The target was the ArnR1-like winged helix-turn-helix domain-containing protein from Virgibacillus.

Target sequence: MKTGKEIKKQNNLNLIEVSILVNLRKHRGRLVTVDLISKNPEDQTLIHKYIDGLVKKEFVEKIGEDAYRLSVHGAKLELLQA

Starting minibinder: SIGLFMTLREIVELAREENPTATEIKFVFKNFAADPDLSPEIQDRIADRFMEIYDRIVAEEEAEEAENN

Folding the sequences together gives this model.
């Protein structure tokens, strides 16, 4: 069984990218804009910096110009007890 | 297909390796602490570990400001 660190290494995800995926999971696959992920402008800057990388890695789907949702791969994120 | 699986220990190790800013760790904490798919026990452990990390980062930022002044 691969650990989360090994899966993260294989997919080249950093901590911010994982956090965006966790947030999108709460929206149950609905399309969301960055401001729905967080209203905080500093958070929005972080999200904009990393979210297109998640699209390229196929963990997130971008619909149109400004809407995002989890892909099938992104929806499989699971936090296990250490 | 293989999903993305992470333990709390691995997330904490990642936060230490990446040396995030206080803003970055607060963003991470908000998203993990409010996840409804996590048990209350796991949420409490996440909160404890991220508070430790946050406090260290703030202390380091304050020490750097004091040194530079």
């Amino acid at each position: 069984m691969k650990t989360g660190k090994e899966i993260k290494k294989q997919n080249n995800l950093n901590l911010i990218e994982v956090s965006i995926l966790v947030n999108l999971r709460k929206h149950r696959g609905r399309l969301v804009t960055v401001d729905l992920i967080s209203k905080n402008p500093e958070d929005q800057t972080l999200i904009h910096k990393y979210i297109d990388g998640l699209v390229k890695k196929e963990f997130v789907e971008k619909i149109g110009e400004d809407a995002y949702r989890l892909s099938v791969h992104g929806a499989k994120l699971e936090l296990l007890q250490a | 297909s293989i999903g993305l699986f992470m333990t709390l220990r691995e997330i904490v190790e990642l936060a230490r390796e990446e040396n995030p800013t206080a803003t970055e760790i607060k963003f991470v904490f908000k998203n993990f602490a409010a996840d409804p798919d996590l048990s209350p026990e796991i949420q409490d452990r996440i909160a404890d570990r991220f508070m430790e990390i946050y406090d260290r980062i703030v202390a380091e930022e304050e020490a750097e400001e004091a040194e530079n002044n």

Nothing was measured in the lab: the structures were predicted, and each effect was judged by the model's score for the interface.

## Round 1: F27K and F32L

Two phenylalanines on the binder's second helix were replaced together. F27 had lain against target I16, S19, I20, D43 and I47, and F32 against target V18, S19, V22 and L79. The variant was far inferior by the score, so the starting design remained the template. The model could not place it reliably, probably because so much hydrophobic packing had gone, though the two effects could not be separated.

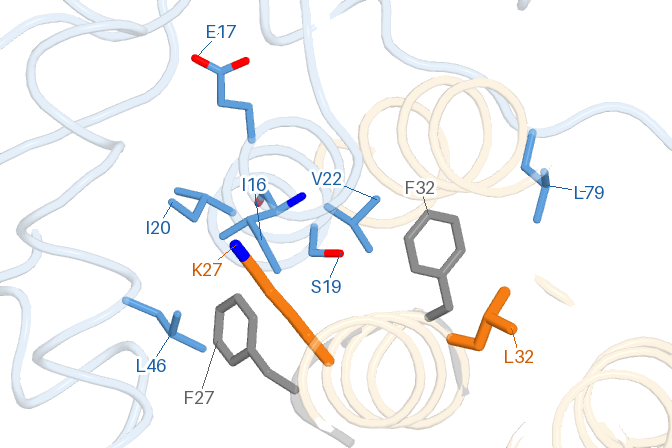
F27K and F32L overlaid on the earlier pose, with old side chains gray, new ones orange and target residues, including I16, I20, V22 and L79, blue. Here and below, any dashes link polar atoms that lie close in one sampled model; the text counts only contacts that most of the models share.

## Round 2: F5N

F5, in the binder's opening loop, had touched target I7 and E78. Asparagine left the score essentially level and was not kept. It still touched E78 and formed a hydrogen bond to target Q81, perhaps offsetting the lost hydrophobic contact.

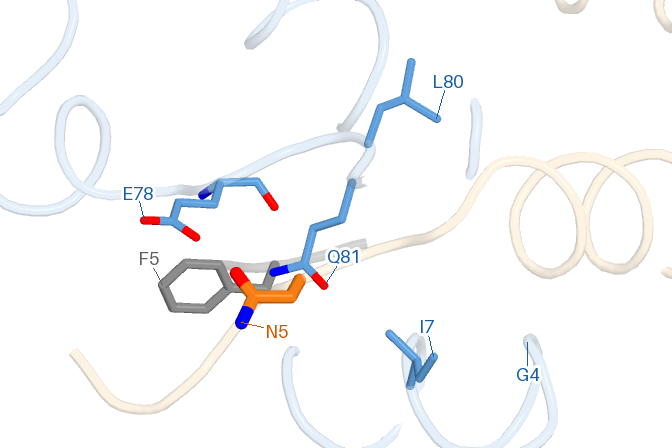
F5N beside target I7, E78 and Q81.

## Round 3: E17D

On the binder's first helix, E17 had formed a salt bridge with target K5. Shortening it to aspartate made no real difference, and the template stood. The bridge survived, suggesting that either length of acid could reach the lysine.

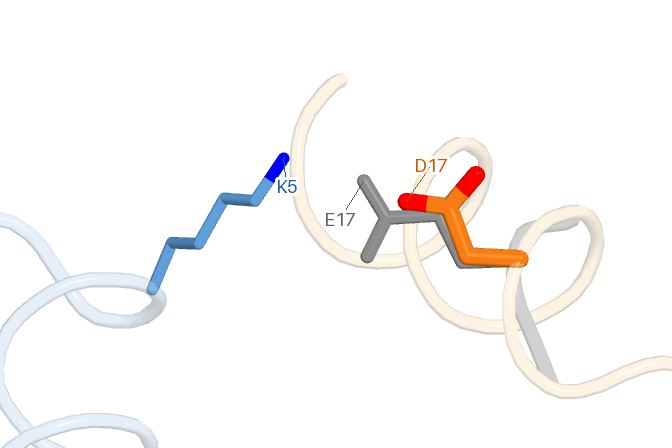
E17D with target K5.

## Round 4: F27S

This replacement removed only the binder ring that covered target I16, I20 and I47 and their neighbours. By the score it was far inferior, and it was dropped. No dependable pose emerged. Serine is small and polar, and probably left this hydrophobic patch uncovered, a reading that also fitted the result with lysine.

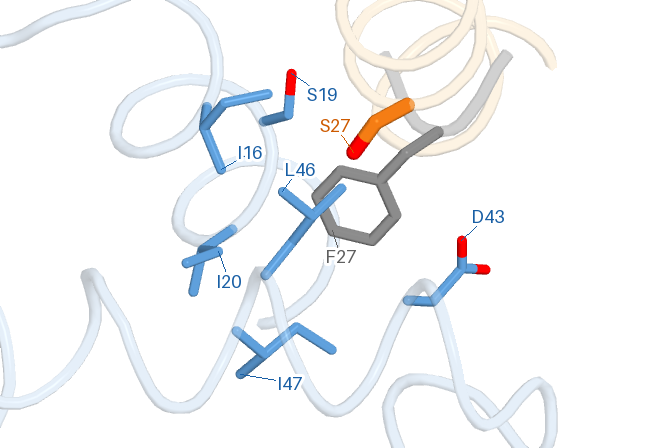
F27S overlaid on the earlier pose, with target I16, I20, L46 and I47.

## Round 5: A15W and D37Y

A15, on the binder's first helix, had only grazed target L15, while binder loop residue D37 had paired with target R25. The double replacement proved far inferior and was discarded. With no trustworthy pose, the cause stayed open: crowding by tryptophan, loss of the salt bridge, or both.

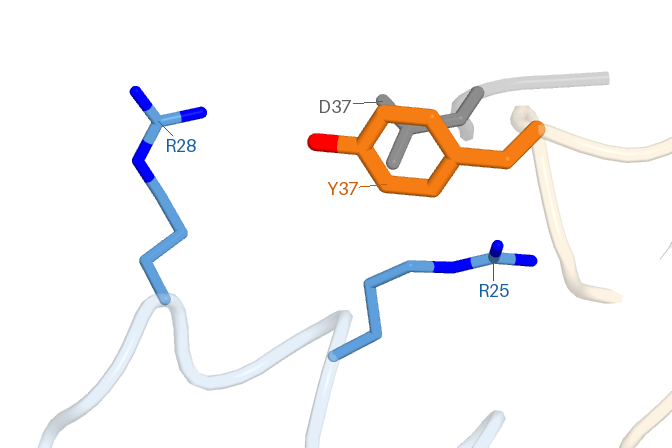
D37Y near target R25 and R28.

## Round 6: F5T

Binder F5, still resting on target I7 and E78, now became threonine. This was superior by the score and became the template. T5 touched target L80 instead. A small branched side chain may have suited the loop there, although this exchange of contacts did not clearly explain why threonine helped when asparagine had not.

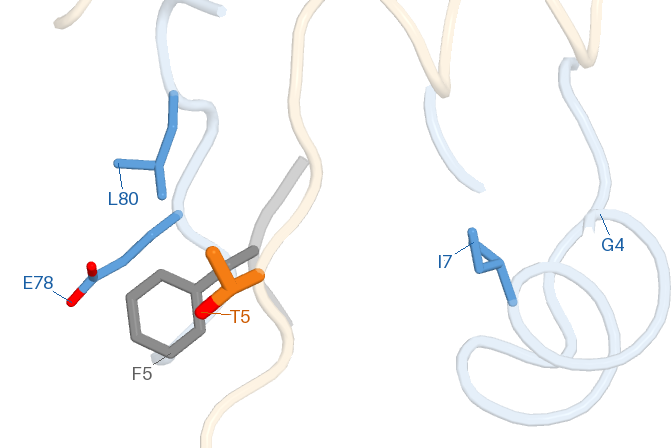
F5T with target I7, E78 and L80.

## Round 7: L8I

L8, early in the binder's first helix, had shared a backbone hydrogen bond with target L80. Its isomer scored as inferior and was left behind. I8 leaned against L80 without that bond, so branching close to the main chain may have disturbed the backbone pairing.

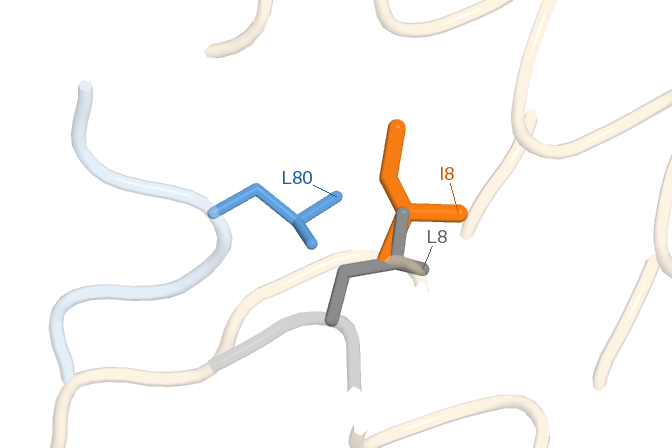
L8I beside target L80.

## Round 8: T5N and L14A

In the template, binder T5 had touched target L80, and L14 on the first helix had touched target K8. Together the replacements were superior by the score, and both were carried forward.

The binder shifted on the target. N5 made backbone hydrogen bonds with target G4 and L79 and also bonded to the backbone of E78, while A14 settled against target L15. Binder M6 gained target G4 and K8, and binder E10 gained target K5, whereas binder L4 let go of target L13, L77 and E78. The smaller alanine may have allowed the helix to reseat. Asparagine alone had been neutral in round 2, but alanine was never tried alone, so the gain belonged to the pair.

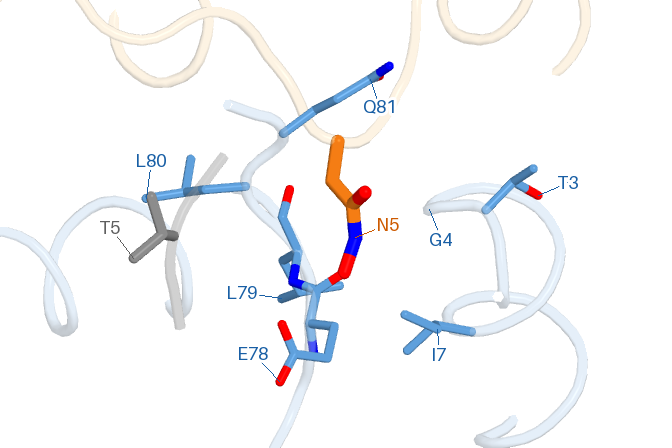
T5N with the old binder overlaid on the new pose, near target G4, E78, L79 and L80.

## Round 9: E13I

In the new template, E13 on the binder's first helix had formed a salt bridge with target K5. Isoleucine was far inferior and was not retained. It found no stable partner, and the pose moved, breaking the backbone bonds from binder N5 to target G4 and L79. The charge pair had probably helped hold the helix in register.

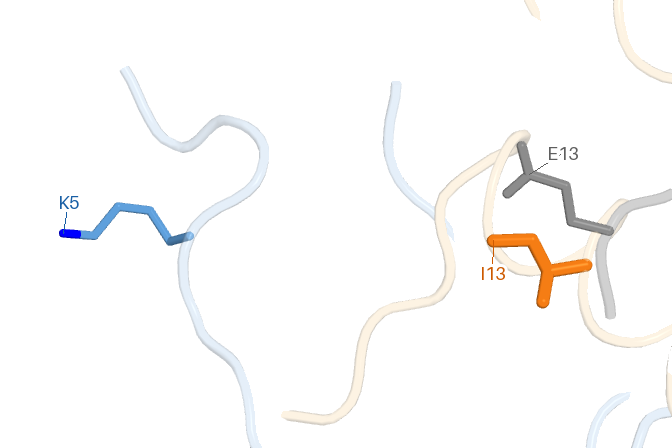
E13I with target K5.

## Round 10: E13Y

The same binder glutamate, the partner of target K5, was changed to tyrosine. The score again marked the variant as far inferior, and E13 stayed. The ring lay against K5, but the salt bridge was gone, as was the backbone bond from binder N5 to target L79. Both replacements at this position pointed to a need for negative charge that contact alone could not meet.

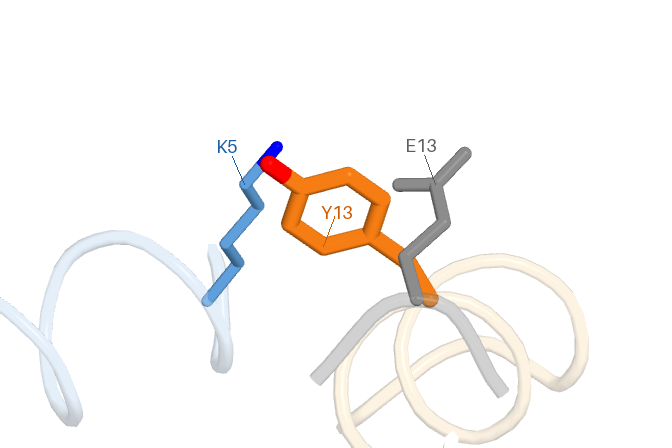
E13Y with target K5.

## Round 11: A14Y and K30V

Binder A14 had sat against target L15, and K30 on the second helix had paired with target D43. Replacing both gave a far inferior design, which was set aside. The model found no convincing placement. Tyrosine may have been too bulky, and valine could not form the salt bridge, but neither could be blamed individually.

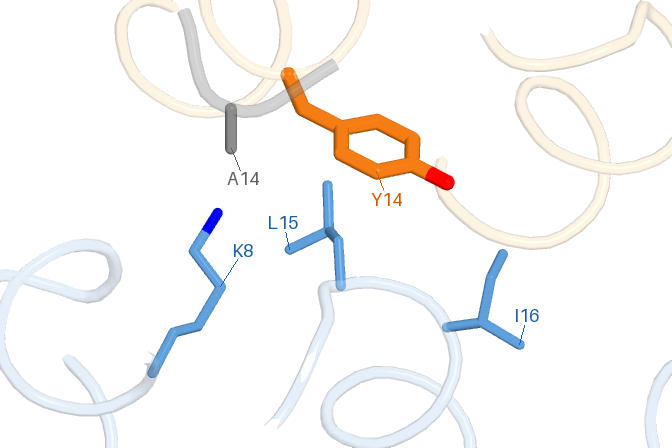
A14Y near target K8, L15 and I16.

## Round 12: P20L

P20, in the loop between the binder's first two helices, had made no lasting contact with the target. Leucine was superior by the score and entered the template. It reached target L15 and I16, apparently extending the hydrophobic core of the interface. Farther along, binder N31 gained contact with target N23, and the backbone of F32 gained a hydrogen bond to target K26.

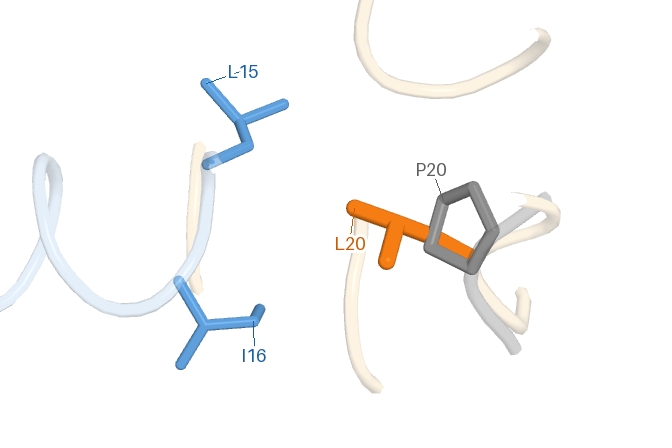
P20L beside target L15 and I16.

## Round 13: I2L and R49S

Neither I2 in the binder's opening loop nor R49 on its third helix had consistently touched the target. The variant came out far inferior, leaving the template unchanged. The new residues had no steady partners either, yet binder M6, L20 and N31 lost their contacts with target L15, I16 and N23, respectively. Contacts at the replaced positions did not explain this, though an indirect effect on the binder's fold was possible.

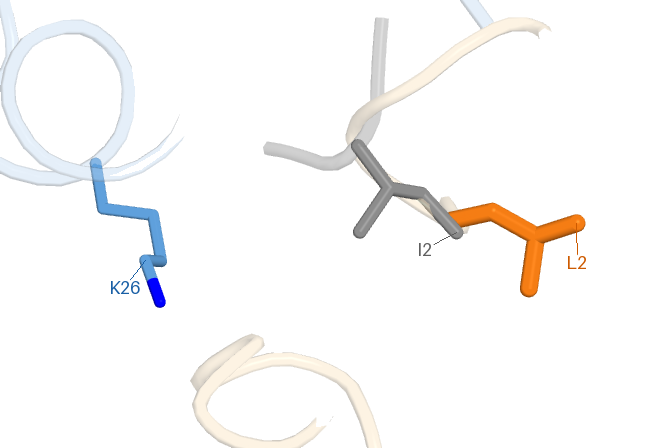
I2L with target K26.

## Round 14: T23V

T23, on the binder's second helix, had just brushed target E42. Exchanging its hydroxyl for a methyl group made the design far inferior by the score, so threonine remained. V23 rested on E42, and binder D35 and D37 gained salt bridges to target R25. However, binder L20 lost target I16, and the backbones of N31 and F32 lost their bonds to target K26. A nonpolar group beside a carboxylate may have been a poor match, and the added salt bridges evidently did not compensate.

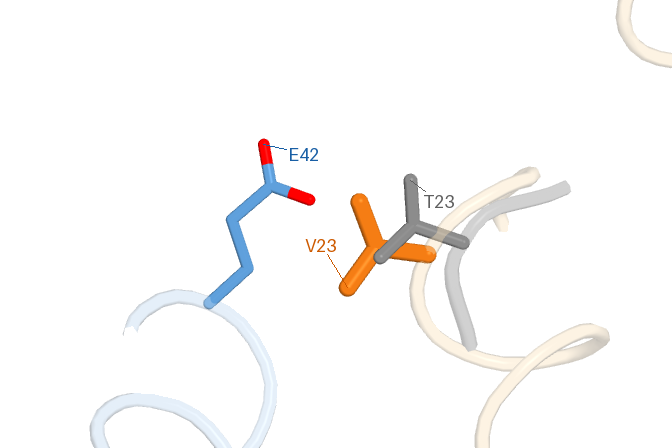
T23V beside target E42.

## Round 15: P40D

P40, on the binder's third helix, had lain against target K39. Aspartate scored about the same and was not adopted. It kept that contact without forming a salt bridge, so a nearby opposite charge seemed to add little by itself.

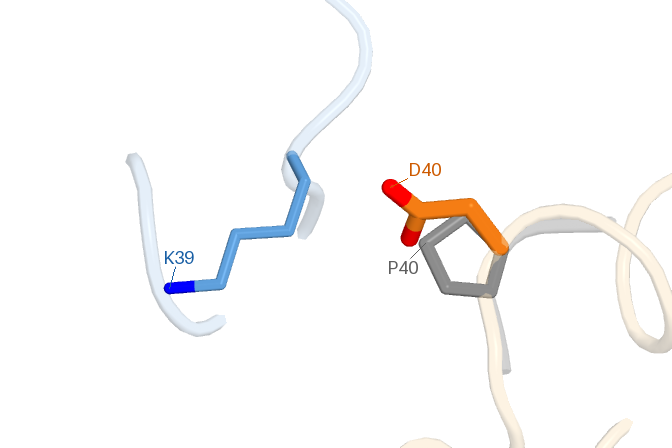
P40D with target K39.

## Round 16: A14M

Binder A14, in contact with target L15, was this time replaced alone. Methionine was inferior by the score, and alanine was kept. The longer side chain reached target K5 and K8 as well as L15, but binder N5 lost its backbone bond to target G4, and binder N31 its packing against target N23. Extra bulk here probably disturbed the fit elsewhere.

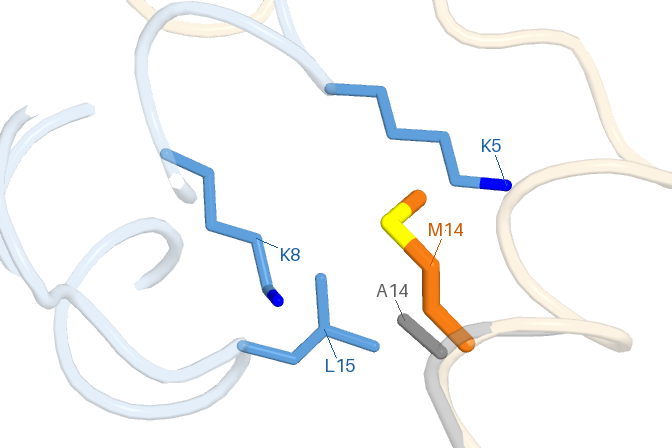
A14M among target K5, K8 and L15.

## The resulting design

The best design was the template from round 12. It differed from the start by F5N, L14A and P20L, was far superior to it by the score, and had a confidently predicted interface.

Final sequence: SIGLNMTLREIVEAAREENLTATEIKFVFKNFAADPDLSPEIQDRIADRFMEIYDRIVAEEEAEEAENN

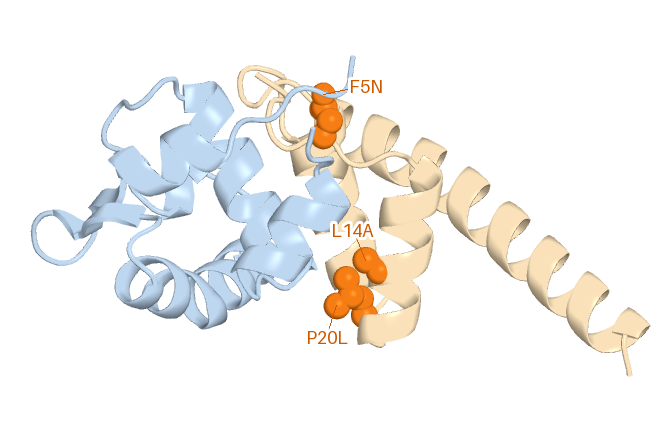
The final complex, with the target pale blue, the binder pale orange and side chains that differ from the start as orange spheres.

The predictions favored a binder that covered the target's hydrophobic helical surface. On the binder, that meant a large aromatic at position 27 over target I16, I20, L46 and I47, and leucine at 20 against target L15 and I16. Binder V28 and F32 continued this cover across target L15, V18 and V22, though neither was tested alone. A small residue was favored at binder position 14, together with N5, whose backbone paired with target G4.

Around that core, the predictions favored an acid at binder position 13 for target K5, and threonine over valine at 23 beside target E42. The best design also paired binder E18 with target K8 and binder K30 with target D43, though their separate contributions were unknown. The predictions disfavored replacing F27 with a polar residue, neutralizing E13, enlarging A14 and exchanging L8 for isoleucine. They also argued against assuming that residues away from the interface were free to change.